# A nanobody against a DUF1816 domain

The target is a DUF1816 domain-containing protein from Pleurocapsales: MMTIDRSSDSSIDGKYWWVEIVTANPQCIYYFGPFQSSQEAQTMGPGYIEDLQAEGAKEIQASIKYCNPKQLTIFEGESC

The starting nanobody, numbered sequentially along its chain: EVQLVESGGGLVQAGGSLRLSCVASGIISSNNRMAWYRQPPGNERDWVATIASSATLYADSVKGRFTVSRDNAKNTLYLQMNSLEPEDTATYYCWDWNRAIWGQGTLVTVSS

Predicted structure:
Amino acid sequence: MMTIDRSSDSSIDGKYWWVEIVTANPQCIYYFGPFQSSQEAQTMGPGYIEDLQAEGAKEIQASIKYCNPKQLTIFEGESC
Amino acid sequence: EVQLVESGGGLVQAGGSLRLSCVASGIISSNNRMAWYRQPPGNERDWVATIASSATLYADSVKGRFTVSRDNAKNTLYLQMNSLEPEDTATYYCWDWNRAIWGQGTLVTVSS
Repeated sequence: MMTIDRSSDSSIDGKYWWVEIVTANPQCIYYFGPFQSSQEAQTMGPGYIEDLQAEGAKEIQASIKYCNPKQLTIFEGESC
Repeated sequence: EVQLVESGGGLVQAGGSLRLSCVASGIISSNNRMAWYRQPPGNERDWVATIASSATLYADSVKGRFTVSRDNAKNTLYLQMNSLEPEDTATYYCWDWNRAIWGQGTLVTVSS
């Protein structure tokens, strides 16, 4: 019998791969994931970027991070 | 048959900039997913940046310093590299996801 439970993955320090997207209007940081590999995040990343573009987000900067975010959406306020 | 040819590599001082080009020598699709990779001396090939349609995505180590772009009319992919550091030293390759082909690479050496 095989048991599959992604929540029990033994990643170091609880870190996984995430697509981090920073925007300016609204001024936010988004984390999309988690992913087991950088390659998986690379494959899925463009879709998240396109979704934010369609919602009108400005100055989108996207990267892949190996991390354990405490919040999946972070508002930076309106400092423009 | 399509070939990718990288150019623009060379020796540059730390803090400097270079712009790499990757020119396709055959039929190219404007919607192709393309990427830049780099292989530091004695190390494995690492992903640097991807462009898919208008979406751009970066490795964390180059975010804010490197910019990927393309000119579909010229069948050319670009990598603008700013604030270069010695650890950016590598052979840089372009990759065409749709055709599964690599370029031959262009060497970038960043001296302190």

All structures and binding outcomes here come from computation, not experiment.

Variant 1. The binder takes arginine in place of Ala52 in CDR2 and tyrosine in place of Trp97 in CDR3. Ala52 rests against target Pro46, while Trp97 only grazes target Gln42 and Thr43. The variant ranks far lower than the starting design. No reliable complex emerges, and the paired mutations leave the cause open.

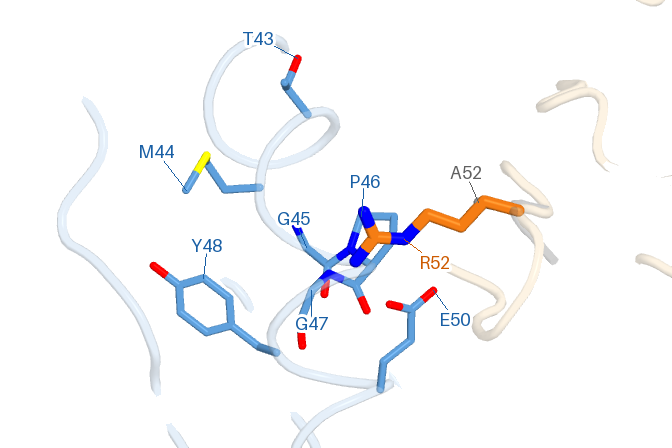
Arginine (orange) in place of Ala52 (gray), laid onto the earlier pose near target Pro46 and Glu50 (blue). Each close-up shows one of several predicted models, with close polar atoms joined by dashes; some don't hold up in repeat predictions, and the text doesn't count them.

Variant 2. Arginine in place of Ala52, the binder's contact with target Pro46, is now the only mutation. Computed binding falls sharply. Again the binder finds no dependable placement, so arginine alone is enough to do the damage. A long side chain probably cannot fit where a methyl group meets the target helix.

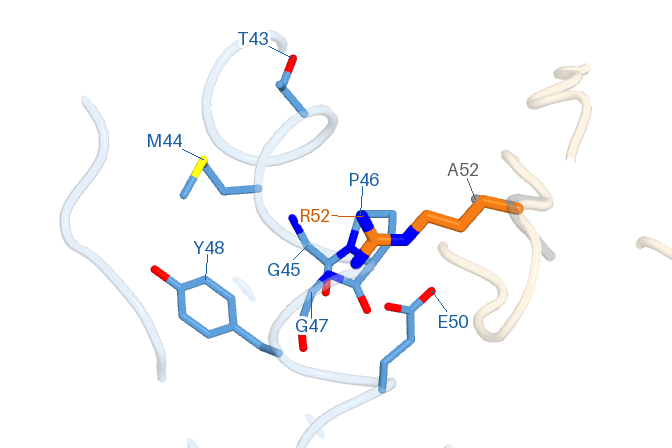
Arginine in place of Ala52, overlaid on the earlier pose beside target Gly45, Pro46 and Glu50.

Variant 3. CDR1 receives aspartate in place of Asn31, which has no lasting contact with the target. This variant ranks higher and becomes the running best. Asp31 makes no lasting contact either, so the contacts do not explain the gain.

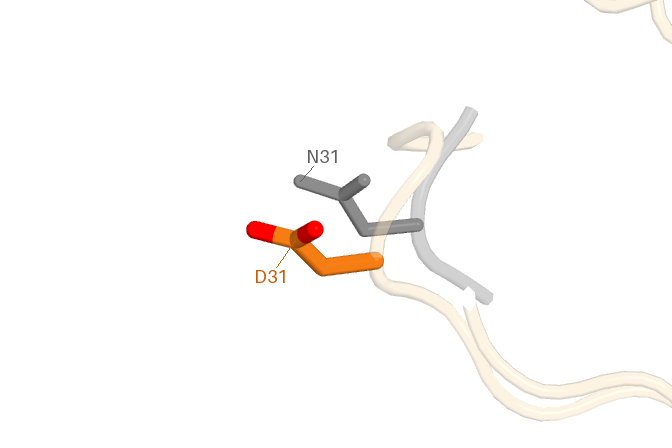
Aspartate in place of Asn31, with no target residue near enough to show.

Variant 4. The mutation is leucine in place of Thr56, a CDR2 residue that brushes target Ile49 and Ala62. Computed binding goes down, and the running best stands. The binder docks differently, with Leu56 making no stable contact. The larger side chain may disturb the loop's fit.

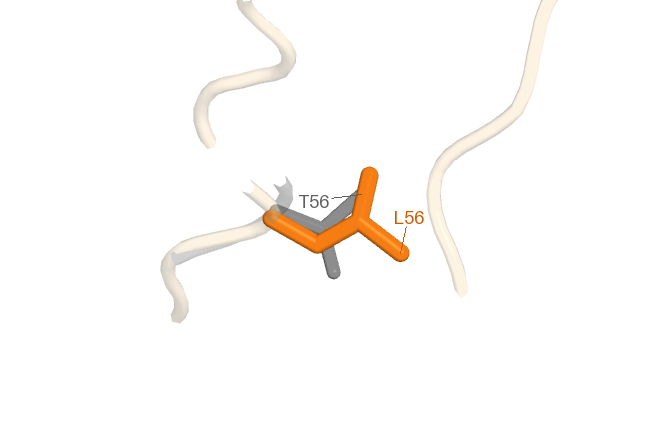
Leucine in place of Thr56, the old binder overlaid on the new pose, with no target residue in range.

Variant 5. CDR2 takes asparagine in place of Leu57, which lies against target Gln42 and Ile49 in the helical region and Ala62, Ser63 and Ile64 in a strand. The variant ranks lower. In the altered pose, Asn57 keeps none of these contacts. A polar amide is probably a poor substitute for leucine on this largely nonpolar patch.

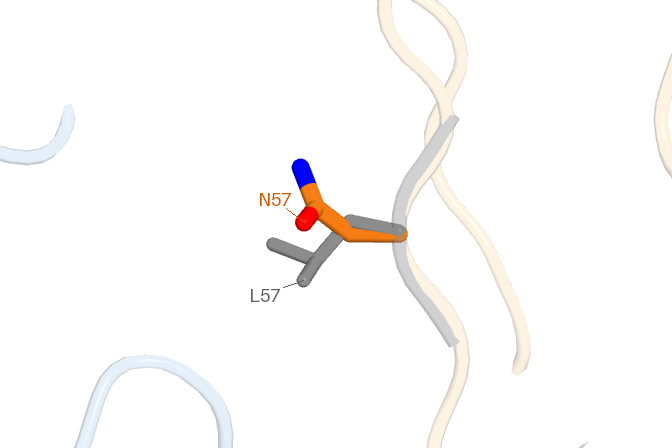
Asparagine in place of Leu57, the old binder overlaid on the new pose, with no target residue nearby.

Variant 6. This variant has histidine in place of Arg33, a CDR1 residue that hydrogen-bonds to the backbone of target Thr43 and leans on Thr43 and Pro46. It ranks far below the running best. The binder moves, leaving His33 in faint contact with target Ala62. The short, rigid ring may be unable to reach the backbone as arginine does.

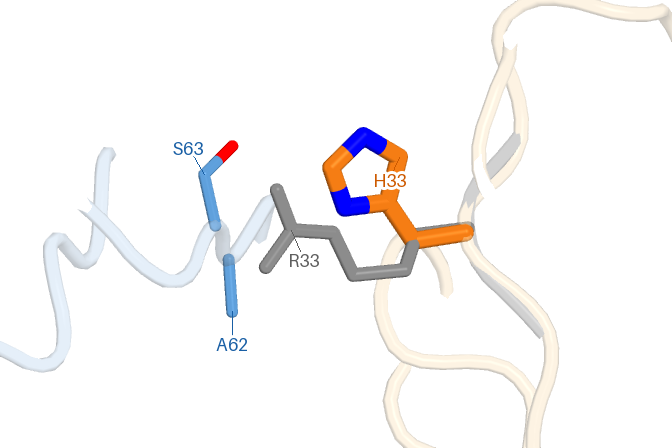
Histidine in place of Arg33 near target Ala62 and Ser63, the old binder overlaid on the new pose.

Variant 7. With methionine in place of Arg33, the binder again changes its link to target Thr43 and Pro46. Computed binding drops steeply. Met33 only skims target Ser63 and Ile64 in a different pose. Methionine is long and flexible but cannot donate a side-chain hydrogen bond, which suggests that this bond matters.

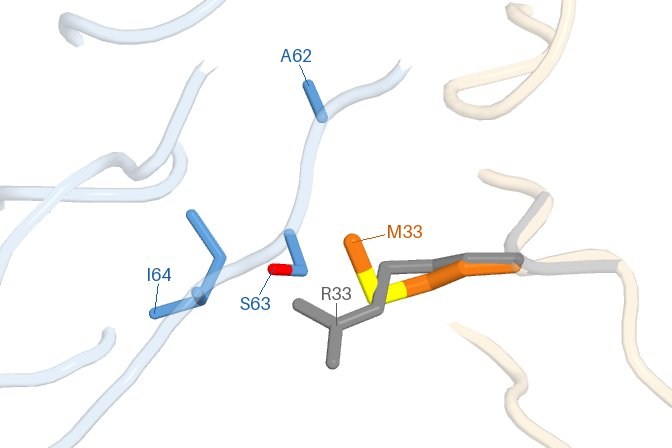
Methionine in place of Arg33 near target Ala62, Ser63 and Ile64, the old binder overlaid on the new pose.

Variant 8. CDR2 carries tryptophan in place of Ala55 and serine in place of Leu57. Ala55 sits against target Pro46 and Ile49, and Leu57 spans the patch between helix and strand. The pair ranks lower. The binder is repositioned, with both new residues just grazing target Gln42. Crowding at 55, lost nonpolar contact at 57, or both could be responsible.

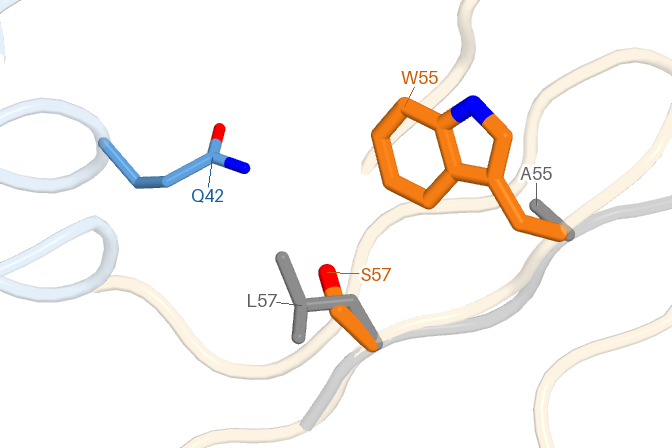
Tryptophan in place of Ala55 and serine in place of Leu57 near target Gln42, the old binder overlaid on the new pose.

Variant 9. The binder has glutamate in place of Tyr58, whose backbone hydrogen-bonds to that of target Ala62 and Ile64. Computed binding goes down. Glu58 has no persistent contact in the resulting, different pose. Glutamate has the same backbone groups, so the effect is probably indirect, perhaps through charge or local conformation.

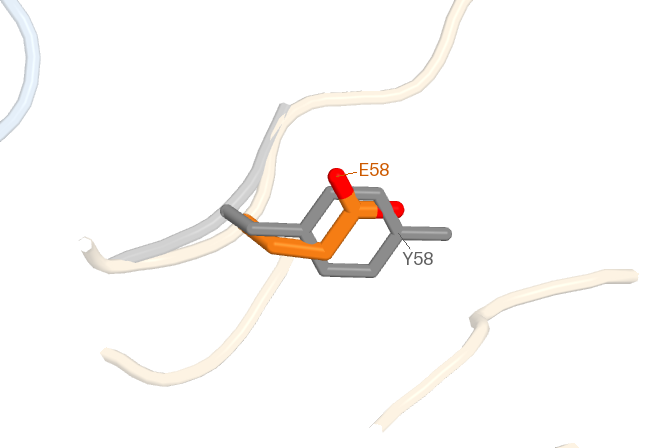
Glutamate in place of Tyr58, the old binder overlaid on the new pose, with no target residue in range.

Variant 10. The mutations are arginine in place of Ser53 in CDR2 and tyrosine in place of Trp97 in CDR3. Ser53 lightly touches target Glu50, and Trp97 now has no consistent contact. Computed binding goes up, and both mutations join Asp31 in the running best. Arg53 forms a salt bridge with Glu50, while Tyr97 brushes target Gln42. The charge pairing is a plausible reason, but neither mutation is tested alone.

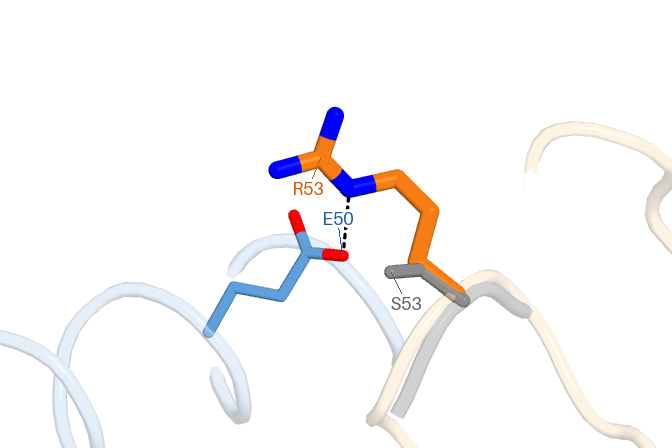
Arginine in place of Ser53, with target Glu50.

Variant 11. CDR2 takes glycine in place of Ala52, whose methyl group meets target Pro46. The variant ranks higher and is carried forward. Gly52 only skims Pro46 and Glu50, but binder Thr50 gains a hydrogen bond to the backbone of target Gln42, and binder Lys63 gains one to target Ser63. Removing the side chain may let the loop settle closer, consistent with arginine's poor showing here.

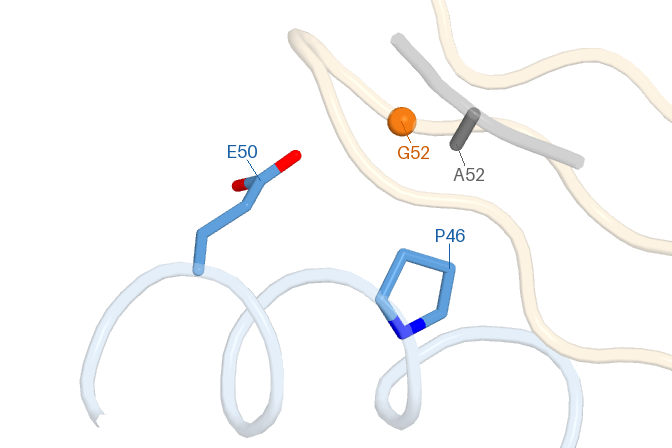
Glycine in place of Ala52, beside target Pro46 and Glu50.

Variant 12. The mutation is asparagine in place of Ala55, which now nestles against target Ile49 and Glu50 and hydrogen-bonds to Glu50 through its own backbone. Computed binding falls a long way. No trustworthy pose is found. The spot probably has little room for a larger side chain, a reading that also fits the earlier tryptophan variant.

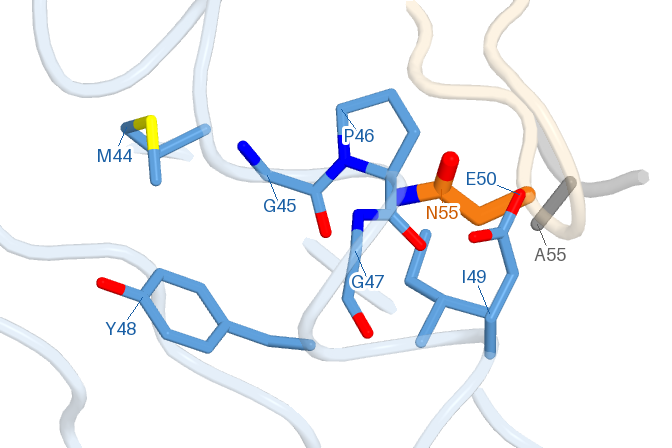
Asparagine in place of Ala55, overlaid on the earlier pose near target Pro46, Ile49 and Glu50.

Variant 13. The binder receives phenylalanine in place of Leu57 and histidine in place of Tyr97. Leu57 now contacts target Pro46, Ile49, Ala62 and Ile64, and Tyr97 rests on target Thr43. Together the mutations rank far lower, and they yield no reliable complex. An aromatic ring may be too bulky for leucine's site, though histidine could also be the cause.

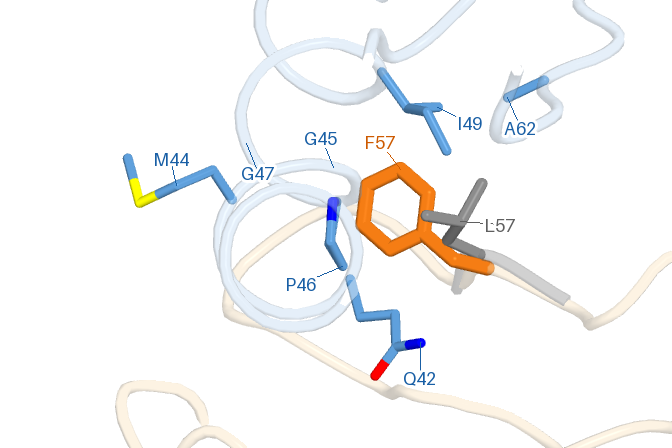
Phenylalanine in place of Leu57, overlaid on the earlier pose near target Pro46, Ile49 and Ala62.

Variant 14. CDR2 has isoleucine in place of Gly52 and aspartate in place of Ser54. Gly52 grazes target Pro46 and Glu50, and the backbone of Ser54 hydrogen-bonds to Glu50. Computed binding goes down. The pose shifts: Ile52 presses on target Pro46, Ile49 and Glu50, and both new residues hydrogen-bond to target Gln53. Binder Arg33 gains Pro46 and a salt bridge to Glu50 but leaves Thr43, while binder Thr50 loses its hold on Gln42 and Pro46. The new contacts apparently fail to repay the displacement, which either mutation could cause.

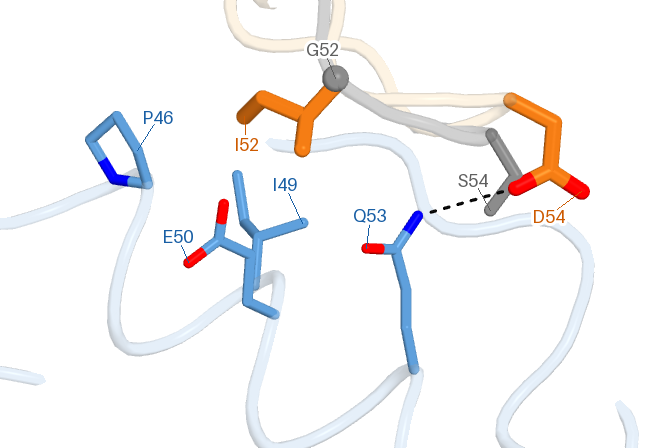
Isoleucine in place of Gly52 and aspartate in place of Ser54 near target Pro46, Ile49, Glu50 and Gln53, the old binder overlaid on the new pose.

Variant 15. Here the binder has glutamate in place of Leu57, its contact with target Pro46, Ile49, Ala62 and Ile64. It ranks much lower. The binder docks another way, with Glu57 hydrogen-bonded to target Gln42. Burying a charge in the nonpolar patch would be costly, which probably explains the move.

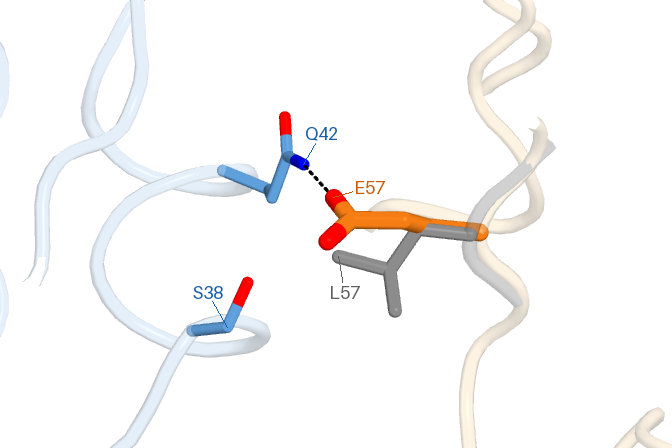
Glutamate in place of Leu57 near target Ser38 and Gln42, the old binder overlaid on the new pose.

Variant 16. CDR2 takes isoleucine in place of Thr50, which hydrogen-bonds to the backbone of target Gln42 and fits against Gln42 and Pro46. Computed binding drops sharply, and no dependable pose remains. Isoleucine is branched like threonine but is larger and lacks the hydroxyl, and either difference could spoil the fit.

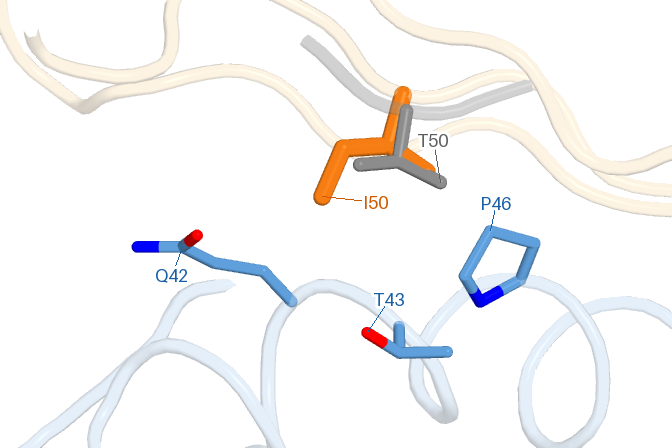
Isoleucine in place of Thr50, overlaid on the earlier pose near target Gln42, Thr43 and Pro46.

Variant 17. With tyrosine in place of Thr50, the same binder contact with target Gln42 and Pro46 changes. The variant falls far below the running best. In a different pose, Tyr50 lies against target Pro46, Gly47 and Glu50 and hydrogen-bonds to Glu50. A hydroxyl alone seems insufficient: it probably must sit on a short side chain.

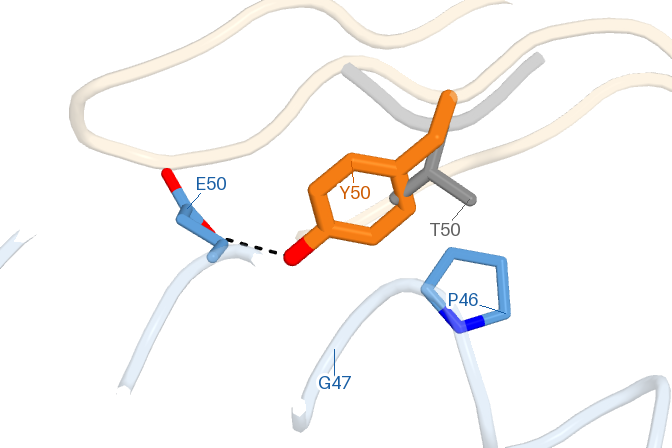
Tyrosine in place of Thr50 near target Pro46, Gly47 and Glu50, the old binder overlaid on the new pose.

Variant 18. CDR1 carries glutamine in place of Arg33, which touches target Thr43 and hydrogen-bonds to its backbone. The ranking is essentially unchanged, and the running best keeps arginine. Gln33 preserves that bond, while binder Leu57 gains contact with target Gln42 and binder Thr50 loses its hydrogen bond there. Although histidine and methionine were tested on an earlier design, the comparison suggests that a flexible donor matters more than positive charge.

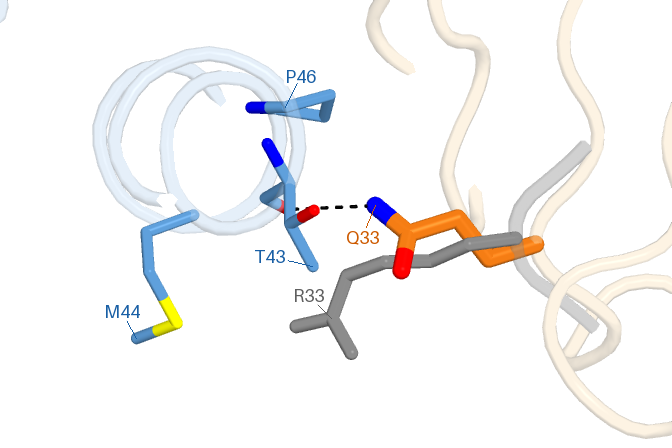
Glutamine in place of Arg33, beside target Thr43, Met44 and Pro46.

Variant 19. The binder has glycine in place of Thr56, which just brushes target Ile49. Computed binding holds about level, so threonine stays. Gly56 keeps the faint contact, and binder Leu57 adds contacts with target Gln42 and Gly45. The side chain at 56 seems dispensable, although the bulk of leucine was unwelcome.

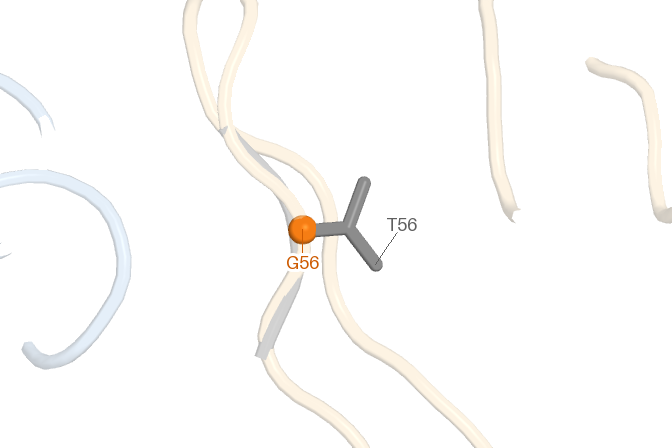
Glycine in place of Thr56, with no target residue near enough to show.

The overall best is variant 11, which carries Asp31, Gly52, Arg53 and Tyr97. It ranks far higher than the starting design, and its interface is predicted with confidence.

Its sequence is: EVQLVESGGGLVQAGGSLRLSCVASGIISSDNRMAWYRQPPGNERDWVATIGRSATLYADSVKGRFTVSRDNAKNTLYLQMNSLEPEDTATYYCWDYNRAIWGQGTLVTVSS

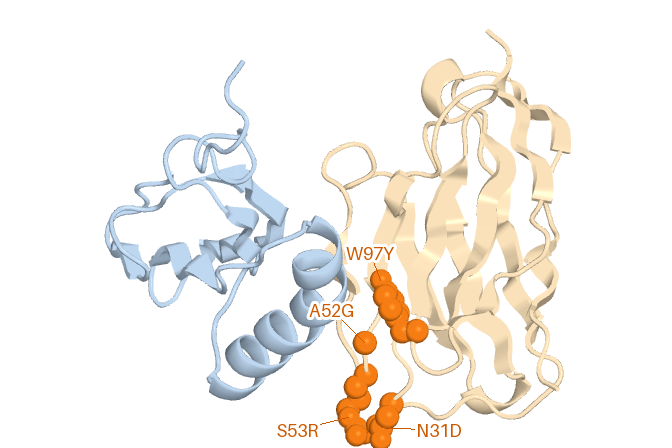
The final complex, with the target pale blue, the binder pale orange and the side chains that differ from the start as orange spheres.

The predictions favor a binder that fits closely along the target's helical stretch from Gln42 to Glu50 and reaches the strand from Ala62 to Ile64. Binder position 57 favors leucine, filling the nonpolar patch between them. Position 33 calls for a flexible donor, arginine or glutamine, to bond to the backbone of target Thr43. Position 50 favors threonine, whose small side chain and hydroxyl suit target Gln42 and Pro46.

Small residues, glycine at 52 and alanine at 55, appear to let the binder's backbone at 53 to 55 hydrogen-bond to target Glu50. Arg53 is retained, but its salt bridge is absent from the final model. Around this core, binder Trp47 rests on target Gln42 and Ile64, Tyr97 lies against target Thr43, and binder Asp60 and Lys63 hydrogen-bond to target Ser63.

The predictions argue against added bulk at binder positions 50, 52, 55 and 56, polar or charged residues at 57, glutamate at 58, and histidine or methionine at 33. They also give little reward to new contacts that come at the cost of moving the binder from its seat on the helix.